Variants of a minibinder against an Escherichia coli DUF6378 protein

The target was the DUF6378 domain-containing protein from Escherichia coli.

Target sequence: MNKAAELLRLAAETIEARGEQNGYDRKEEKSAPKIATIFNAKMNANLTPLDVWDLMICLKEARLGAILANGTDPLDTLIDLIAYNALKAEQILAYREEELNEDGGN

Starting binder sequence: MTELEIEYLELLEQLEEYEEEVDEYLAEAEKKWPPGDPRLEKVKFLVGFFFLIAQHLKENFGEFSMFTLNDLEDIVEFILMLVNQ

Predicted complex (target, then binder):
Amino acid sequence: MNKAAELLRLAAETIEARGEQNGYDRKEEKSAPKIATIFNAKMNANLTPLDVWDLMICLKEARLGAILANGTDPLDTLIDLIAYNALKAEQILAYREEELNEDGGN
Amino acid sequence: MTELEIEYLELLEQLEEYEEEVDEYLAEAEKKWPPGDPRLEKVKFLVGFFFLIAQHLKENFGEFSMFTLNDLEDIVEFILMLVNQ
Repeated sequence: MNKAAELLRLAAETIEARGEQNGYDRKEEKSAPKIATIFNAKMNANLTPLDVWDLMICLKEARLGAILANGTDPLDTLIDLIAYNALKAEQILAYREEELNEDGGN
Repeated sequence: MTELEIEYLELLEQLEEYEEEVDEYLAEAEKKWPPGDPRLEKVKFLVGFFFLIAQHLKENFGEFSMFTLNDLEDIVEFILMLVNQ
């Protein structure tokens, strides 16, 4: 198994571990939609759940730049980047599924 | 005191420390830049996001959040970087 495949497995484990801790509906976790909804109400803004994931991704990329410059261990940041990109992708696919169902369900 | 209650108090203590740092960075930014300056507006945006994530962690303690204290630290560090630009 190459290093990239191992990182993907670690990111999957991270998502599963954080999801299982809550005892919430096992099907999905809705942090980004909740955050976007509350932020928009409080700050009179128009963030989407995708914007929330993108903001976290950008913050992790900035952290990675600093880590690489000072030579500390980047592993946790790299795993988080992969995990957050996967959650963003999941949200994109969920939106596409909703659009297809709305077109077919009416 | 239960182990879960101890962990919650430790979370609150760490959040208070970050919240104090963020308030200080915002105050510094407000001294450096006038109202409406894009640099100040970026800092205000991230400060708002920081407090929202912090509140989310408190409200969902013992339940799932994909966000962690490490994410808050990243936000704090990014705010500091913006204030020092």

Every structure and every shift in binding described here was predicted by computation, and none was measured.

Mutant 1. Phe67Val changed a residue in the binder's loop between helices 2 and 3, where the ring lay against target Ser31, Ile35, Trp53 and Met56. It yielded a binder predicted to be equivalent to the starting design, which remained the current lead. Valine reached only Ser31 and Met56, and some hydrophobic contacts elsewhere lapsed, but binder His56, Asn60 and Glu63 engaged target Lys34, perhaps in compensation.

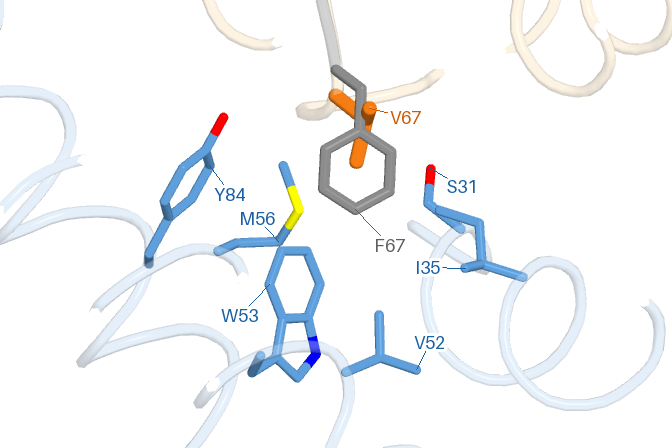
Phe67Val, with the old side chain gray, the new one orange and target residues, including Ser31, Ile35, Trp53 and Met56, blue. Only one of the repeated predictions is pictured each time, with dashes for its possible hydrogen bonds; a bond that most other predictions lack is treated as absent in the text.

Mutant 2. Leu46Trp enlarged a side chain on binder helix 2 that had only grazed target Leu55. Against the current lead, the variant tied on predicted affinity and was set aside. The indole rested on target Leu55 and Leu59, while binder Met66 lost its packing against target Tyr84, so gain and loss may have cancelled.

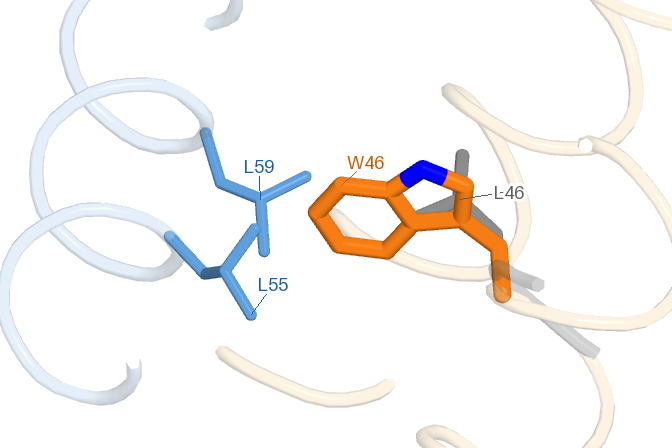
Leu46Trp beside target Leu55 and Leu59.

Mutant 3. Phe64Asp put an acid in place of a binder loop ring that had touched target Arg18, Gly19 and Glu29. What we saw in the model was steady binding, and the lead stood. Of those partners, aspartate kept only Gly19, which suggested that the ring had contributed little on this largely polar patch.

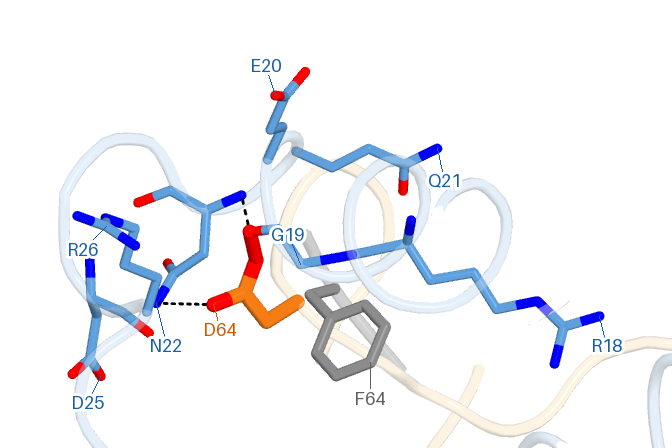
Phe64Asp near target Arg18, Gly19, Glu20, Gln21 and Asn22.

Mutant 4. Glu63Asp shortened a binder loop residue that had leaned on target Asn22 and hydrogen-bonded to it through the backbone. The resulting binder was computed to match the current lead and was not kept. Aspartate let go of Asn22 and merely brushed target Arg18, so the Asn22 contact was probably dispensable.

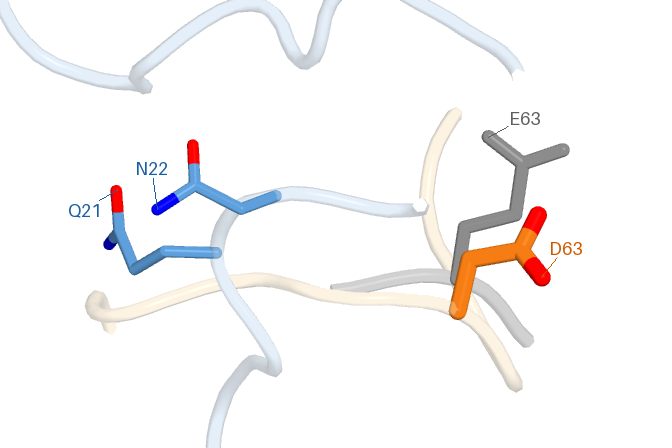
Glu63Asp beside target Gln21 and Asn22.

Mutant 5. Leu46Trp + Glu77Asp altered binder helices 2 and 3, where the old residues had hardly reached target Leu55 and Arg63, respectively. This variant won on predicted affinity and became the current lead. Trp46 again covered target Leu55 and Leu59, Asp77 formed a salt bridge with Arg63, and binder Asp74 gained contact with Leu59. Since the tryptophan alone had tied, the gain seemed to need Asp77, by itself or together with Trp46. The shorter acid may have presented its charge to the arginine better.

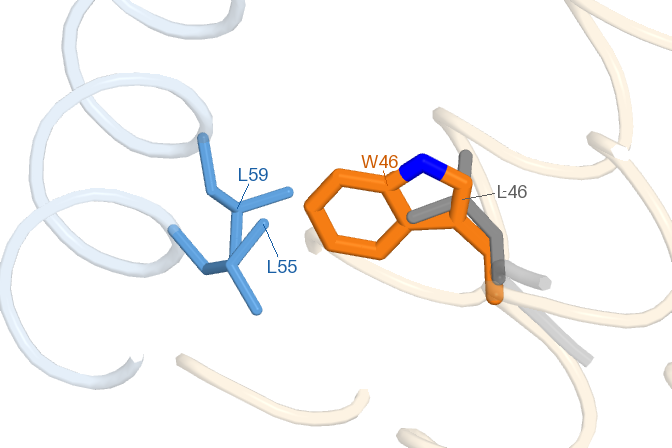
Leu46Trp, one of the paired changes, with target Leu55 and Leu59.

Mutant 6. Phe49Met + Asp71Gly replaced a binder ring seated on target Val52, Leu55 and Met56, along with a helix 3 acid. That aspartate had touched Met56, formed a salt bridge with target Lys60 and hydrogen-bonded to target Tyr84, though it lay near the like charge of target Asp80. With both changes in, we saw looser predicted binding, and the pair was dropped. The binder could not be placed reliably, leaving no new contacts to read. Lost aromatic packing, lost polar bonds or a helix weakened by glycine could each have been responsible.

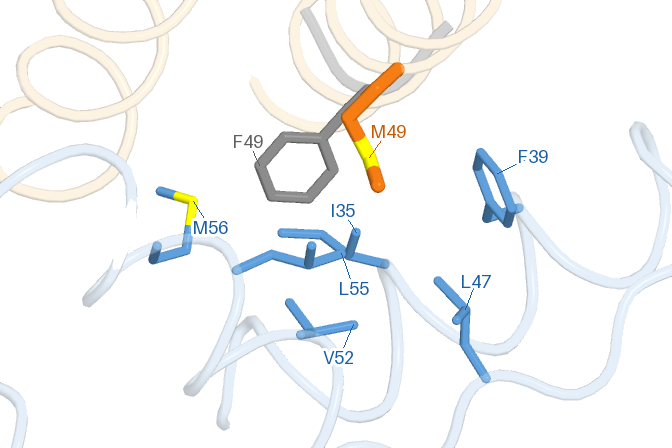
Phe49Met among target Ile35, Phe39, Leu47, Val52, Leu55 and Met56.

Mutant 7. Met66Gln + Asp77Gln removed the binder's loop methionine from among target Ile15, Arg18, Glu29, Trp53, Tyr84 and Leu87, and neutralized an acid paired with target Arg63. The pair yielded a looser binder in the prediction and was discarded. Gln66 kept most of those neighbours and hydrogen-bonded to Glu29 and the Ile15 backbone, while Gln77 found no lasting partner. Burying an amide in a largely hydrophobic pocket may have been costly, but that could not be separated from losing the salt bridge.

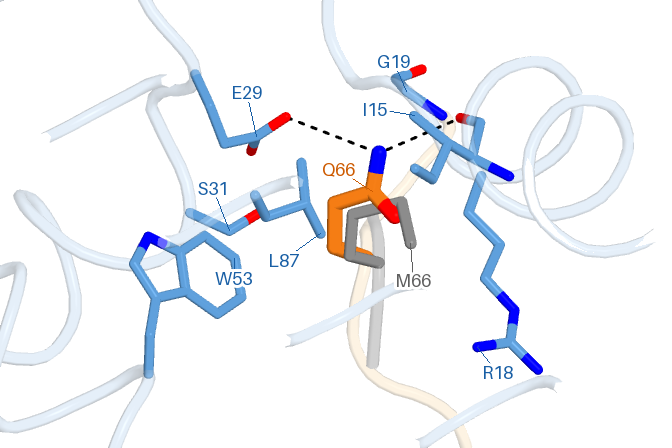
Met66Gln among target Ile15, Arg18, Glu29, Trp53 and Leu87.

Mutant 8. Phe45Val trimmed a residue on binder helix 2 that had rested against target Phe39 and Leu55. The variant lost to the current lead on predicted affinity. No trustworthy arrangement of the complex emerged, so the explanation stayed tentative: valine was probably too short to span that hydrophobic surface, and its branched shape is also less suited to a helix.

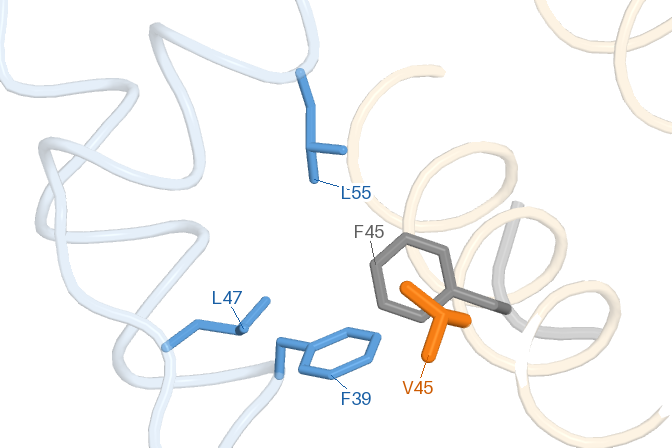
Phe45Val beside target Phe39, Leu47 and Leu55.

Mutant 9. Ile53Tyr put a large aromatic on binder helix 2, where isoleucine had contacted target Ile35. What followed was looser modelled binding, so isoleucine stayed. Tyrosine lay against target Met56 instead, and binder Phe49 lost touch with target Val52. The ring may have crowded a closely fitted patch, at a cost that new packing between binder Asp71 and target Tyr84 did not repay.

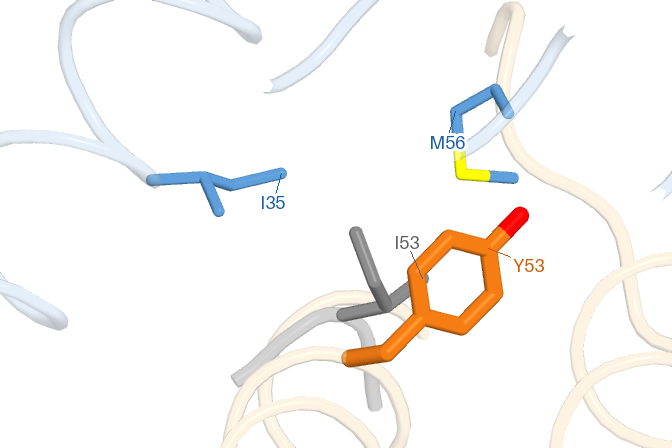
Ile53Tyr with target Ile35 and Met56.

Mutant 10. Phe64Gly stripped the binder loop of the ring lying on target Arg18, Gly19 and Glu29. It yielded a binder predicted to be tighter, which became the current lead. Glycine only skimmed target Arg18, Gln21 and Asn22, while binder Asp71 gained packing on target Tyr84. Aspartate here had merely tied, albeit in the starting design, so the benefit may have come from glycine's backbone freedom letting the loop settle, more than from removal of the ring.

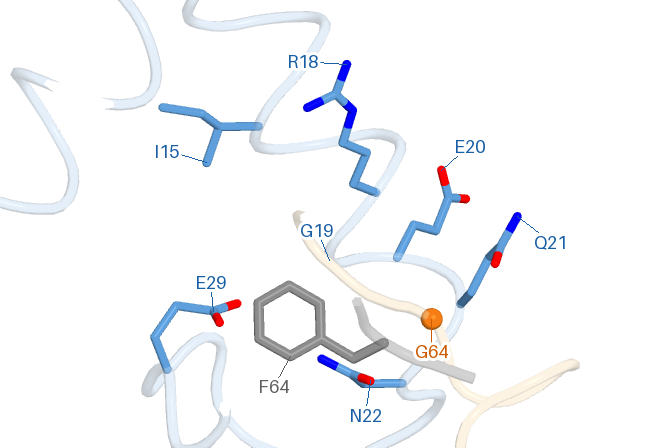
Phe64Gly near target Arg18, Gly19, Gln21, Asn22 and Glu29.

Mutant 11. Gly48Lys + Phe67Leu changed a binder helix 2 glycine that had scarcely met target Phe39, and the loop ring on target Ser31, Ile35, Trp53 and Met56. Against the current lead, the variant lost heavily on predicted affinity. Lys48 touched target Met43, and Leu67 kept all the ring's partners except Ser31, so the contacts hardly explained so large a fall. As valine had been tolerated at 67, a charge beside hydrophobic target residues was the likelier cause, although Lys48 was never tested alone.

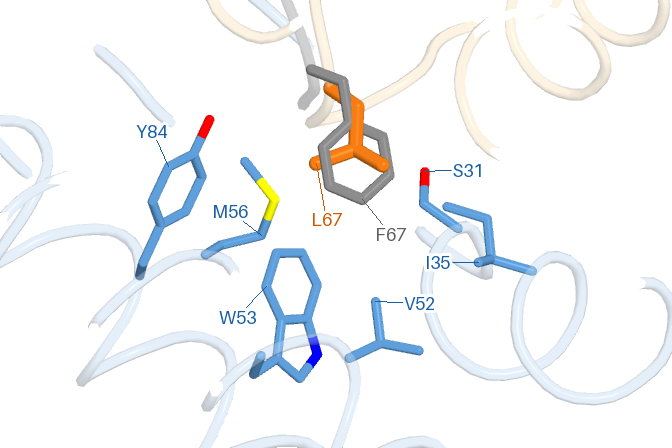
Phe67Leu among target Ser31, Ile35, Trp53 and Met56.

Mutant 12. Ser65Trp added bulk at a binder loop position in faint contact with target Arg18 and Ser31. We saw binding loosen in the model, and serine was retained. Trp65 lay against Ser31 and made a main-chain hydrogen bond with the Arg18 backbone, while binder His56 lost its contact with Ser31. These contacts gave no clear reason for the decline, though the indole may have strained the loop.

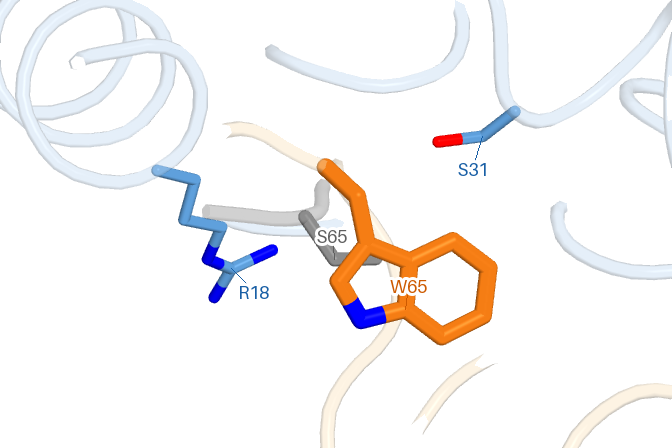
Ser65Trp beside target Arg18 and Ser31.

Mutant 13. Asp74Glu lengthened an acid on binder helix 3 that had touched target Leu59 and formed salt bridges with target Lys60 and Arg63. The change yielded a binder expected to hold more loosely and was not kept. Glutamate preserved the bridges, but binder Met66, Asp71 and Asp77 lost packing against target Glu29, Tyr84 and Arg63, respectively. Accommodating the extra methylene probably nudged other parts of the interface out of position.

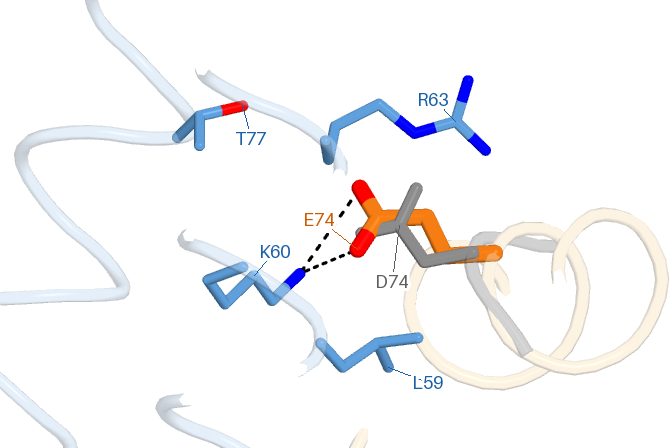
Asp74Glu with target Leu59, Lys60 and Arg63.

Mutant 14. Leu52Ala cut back a side chain on binder helix 2 that had pressed on target Ile38 and Phe39. The variant won on predicted affinity by a wide margin and became the current lead. Alanine still touched both residues, and binder Phe49, Gln55 and His56 now reached target Ile35, Ile38 and Lys34, respectively. Leucine had apparently propped the helices apart, whereas a methyl group let them close. The gain came even though binder Asp77 lost its salt bridge to target Arg63.

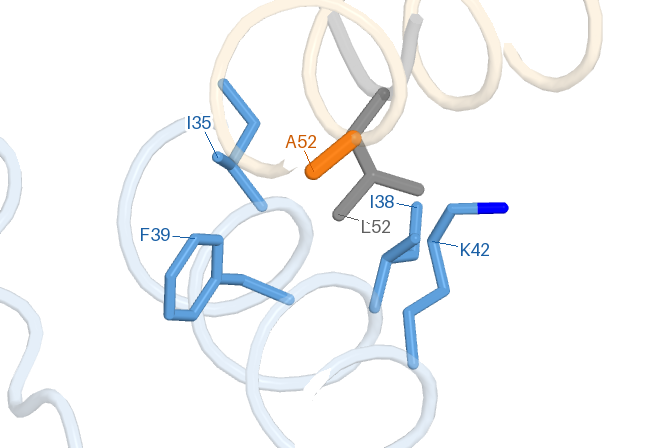
Leu52Ala among target Ile35, Ile38, Phe39 and Lys42.

Mutant 15. Glu63Leu took the charge from a binder loop residue that by now only skirted target Gln21, Asn22, Tyr24 and Lys34. Computed binding held steady, and the lead was unchanged. Leucine made just glancing contact with Gln21 and Asn22, while binder Phe45 picked up target Leu47. As with aspartate earlier, the position seemed too peripheral to matter much.

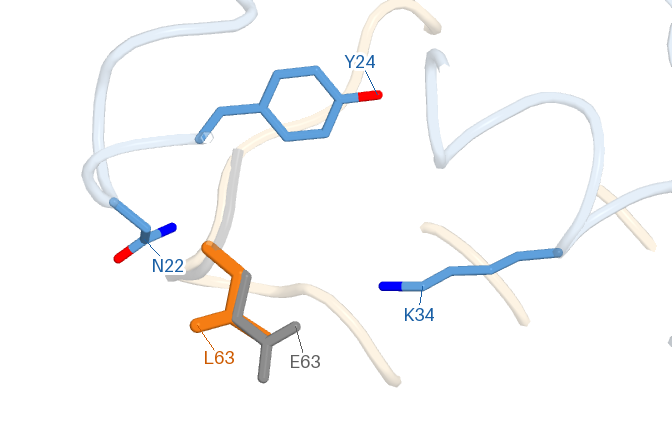
Glu63Leu near target Asn22, Tyr24 and Lys34.

Mutant 16. Lys44Tyr exchanged a binder helix 2 residue that had been barely within reach of target Met43. It yielded a binder predicted to equal the current lead and was not carried forward. Tyrosine made the same marginal contact and nothing else shifted, presumably because the site lay at the rim of the interface.

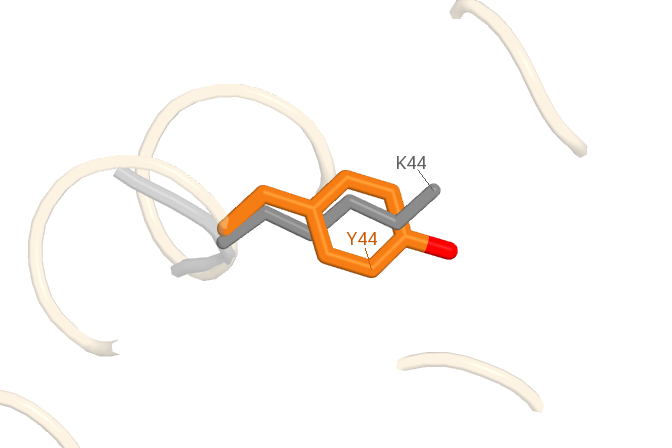
Lys44Tyr, with no target residue near enough to be drawn.

Mutant 17. His56Phe + Phe67Pro replaced a binder histidine lying on target Ser31, Lys34 and Ile35, and the loop ring that now touched target Ser31, Ile35, Val52, Trp53 and Met56. The variant tied on predicted affinity, so the current lead stood. Phe56 kept the histidine's partners, whereas Pro67 retained only Ile35. The loop lost hydrogen bonds to Ser31, but binder Met66 gained packing on target Thr14 and Tyr84. That packing, a stiffer loop or the more hydrophobic Phe56 might have offset the losses.

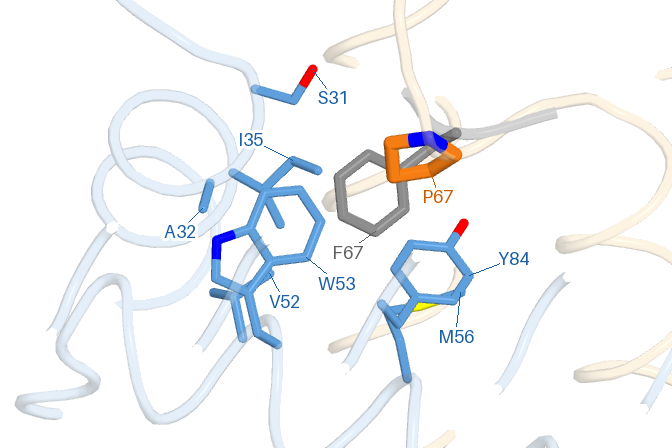
Phe67Pro among target Ser31, Ile35, Val52, Trp53 and Met56.

The highest-ranked design was mutant 14, which carried Leu46Trp + Leu52Ala + Phe64Gly + Glu77Asp. Its interface was modelled with confidence, and it was predicted to bind far better than the starting design.

Final binder sequence: MTELEIEYLELLEQLEEYEEEVDEYLAEAEKKWPPGDPRLEKVKFWVGFFFAIAQHLKENFGEGSMFTLNDLEDIVDFILMLVNQ

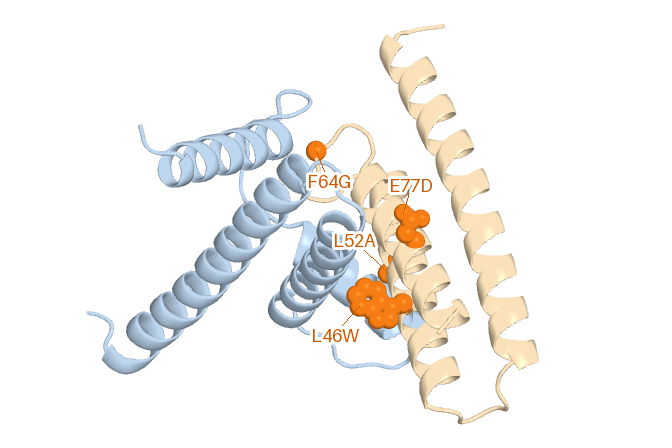
The whole final complex, with the target pale blue, the binder pale orange and side chains that differ from the start as orange spheres.

For this target, the predictions favored a closely fitted hydrophobic face on binder helix 2. Aromatics at binder positions 45 and 49, accompanied by Trp46, covered the target surface formed by Ile35, Phe39, Val52, Leu55, Met56 and Leu59. Beside them, smaller was preferred: isoleucine over tyrosine at 53 and, above all, alanine over leucine at 52. In the binder's loop, the favored design had glycine at 64, serine at 65 and Met66 in the pocket by target Trp53 and Leu87. Binder Phe67 was replaceable despite its broad contacts, and positions 44 and 63 were indifferent to what was tried. On helix 3, the predictions favored short acids facing target Lys60 and Arg63, most clearly binder Asp74; support for Asp71 and Asp77 came only from paired changes, and the Asp77 salt bridge did not persist.

The binder changes that the predictions argued against were shrinking Phe45, adding bulk at 52, 53 or 65, and lengthening Asp74. Less certainly, because each came with a second change, they also disfavored lysine at 48, methionine at 49, glycine at 71 and glutamine at 66 or 77.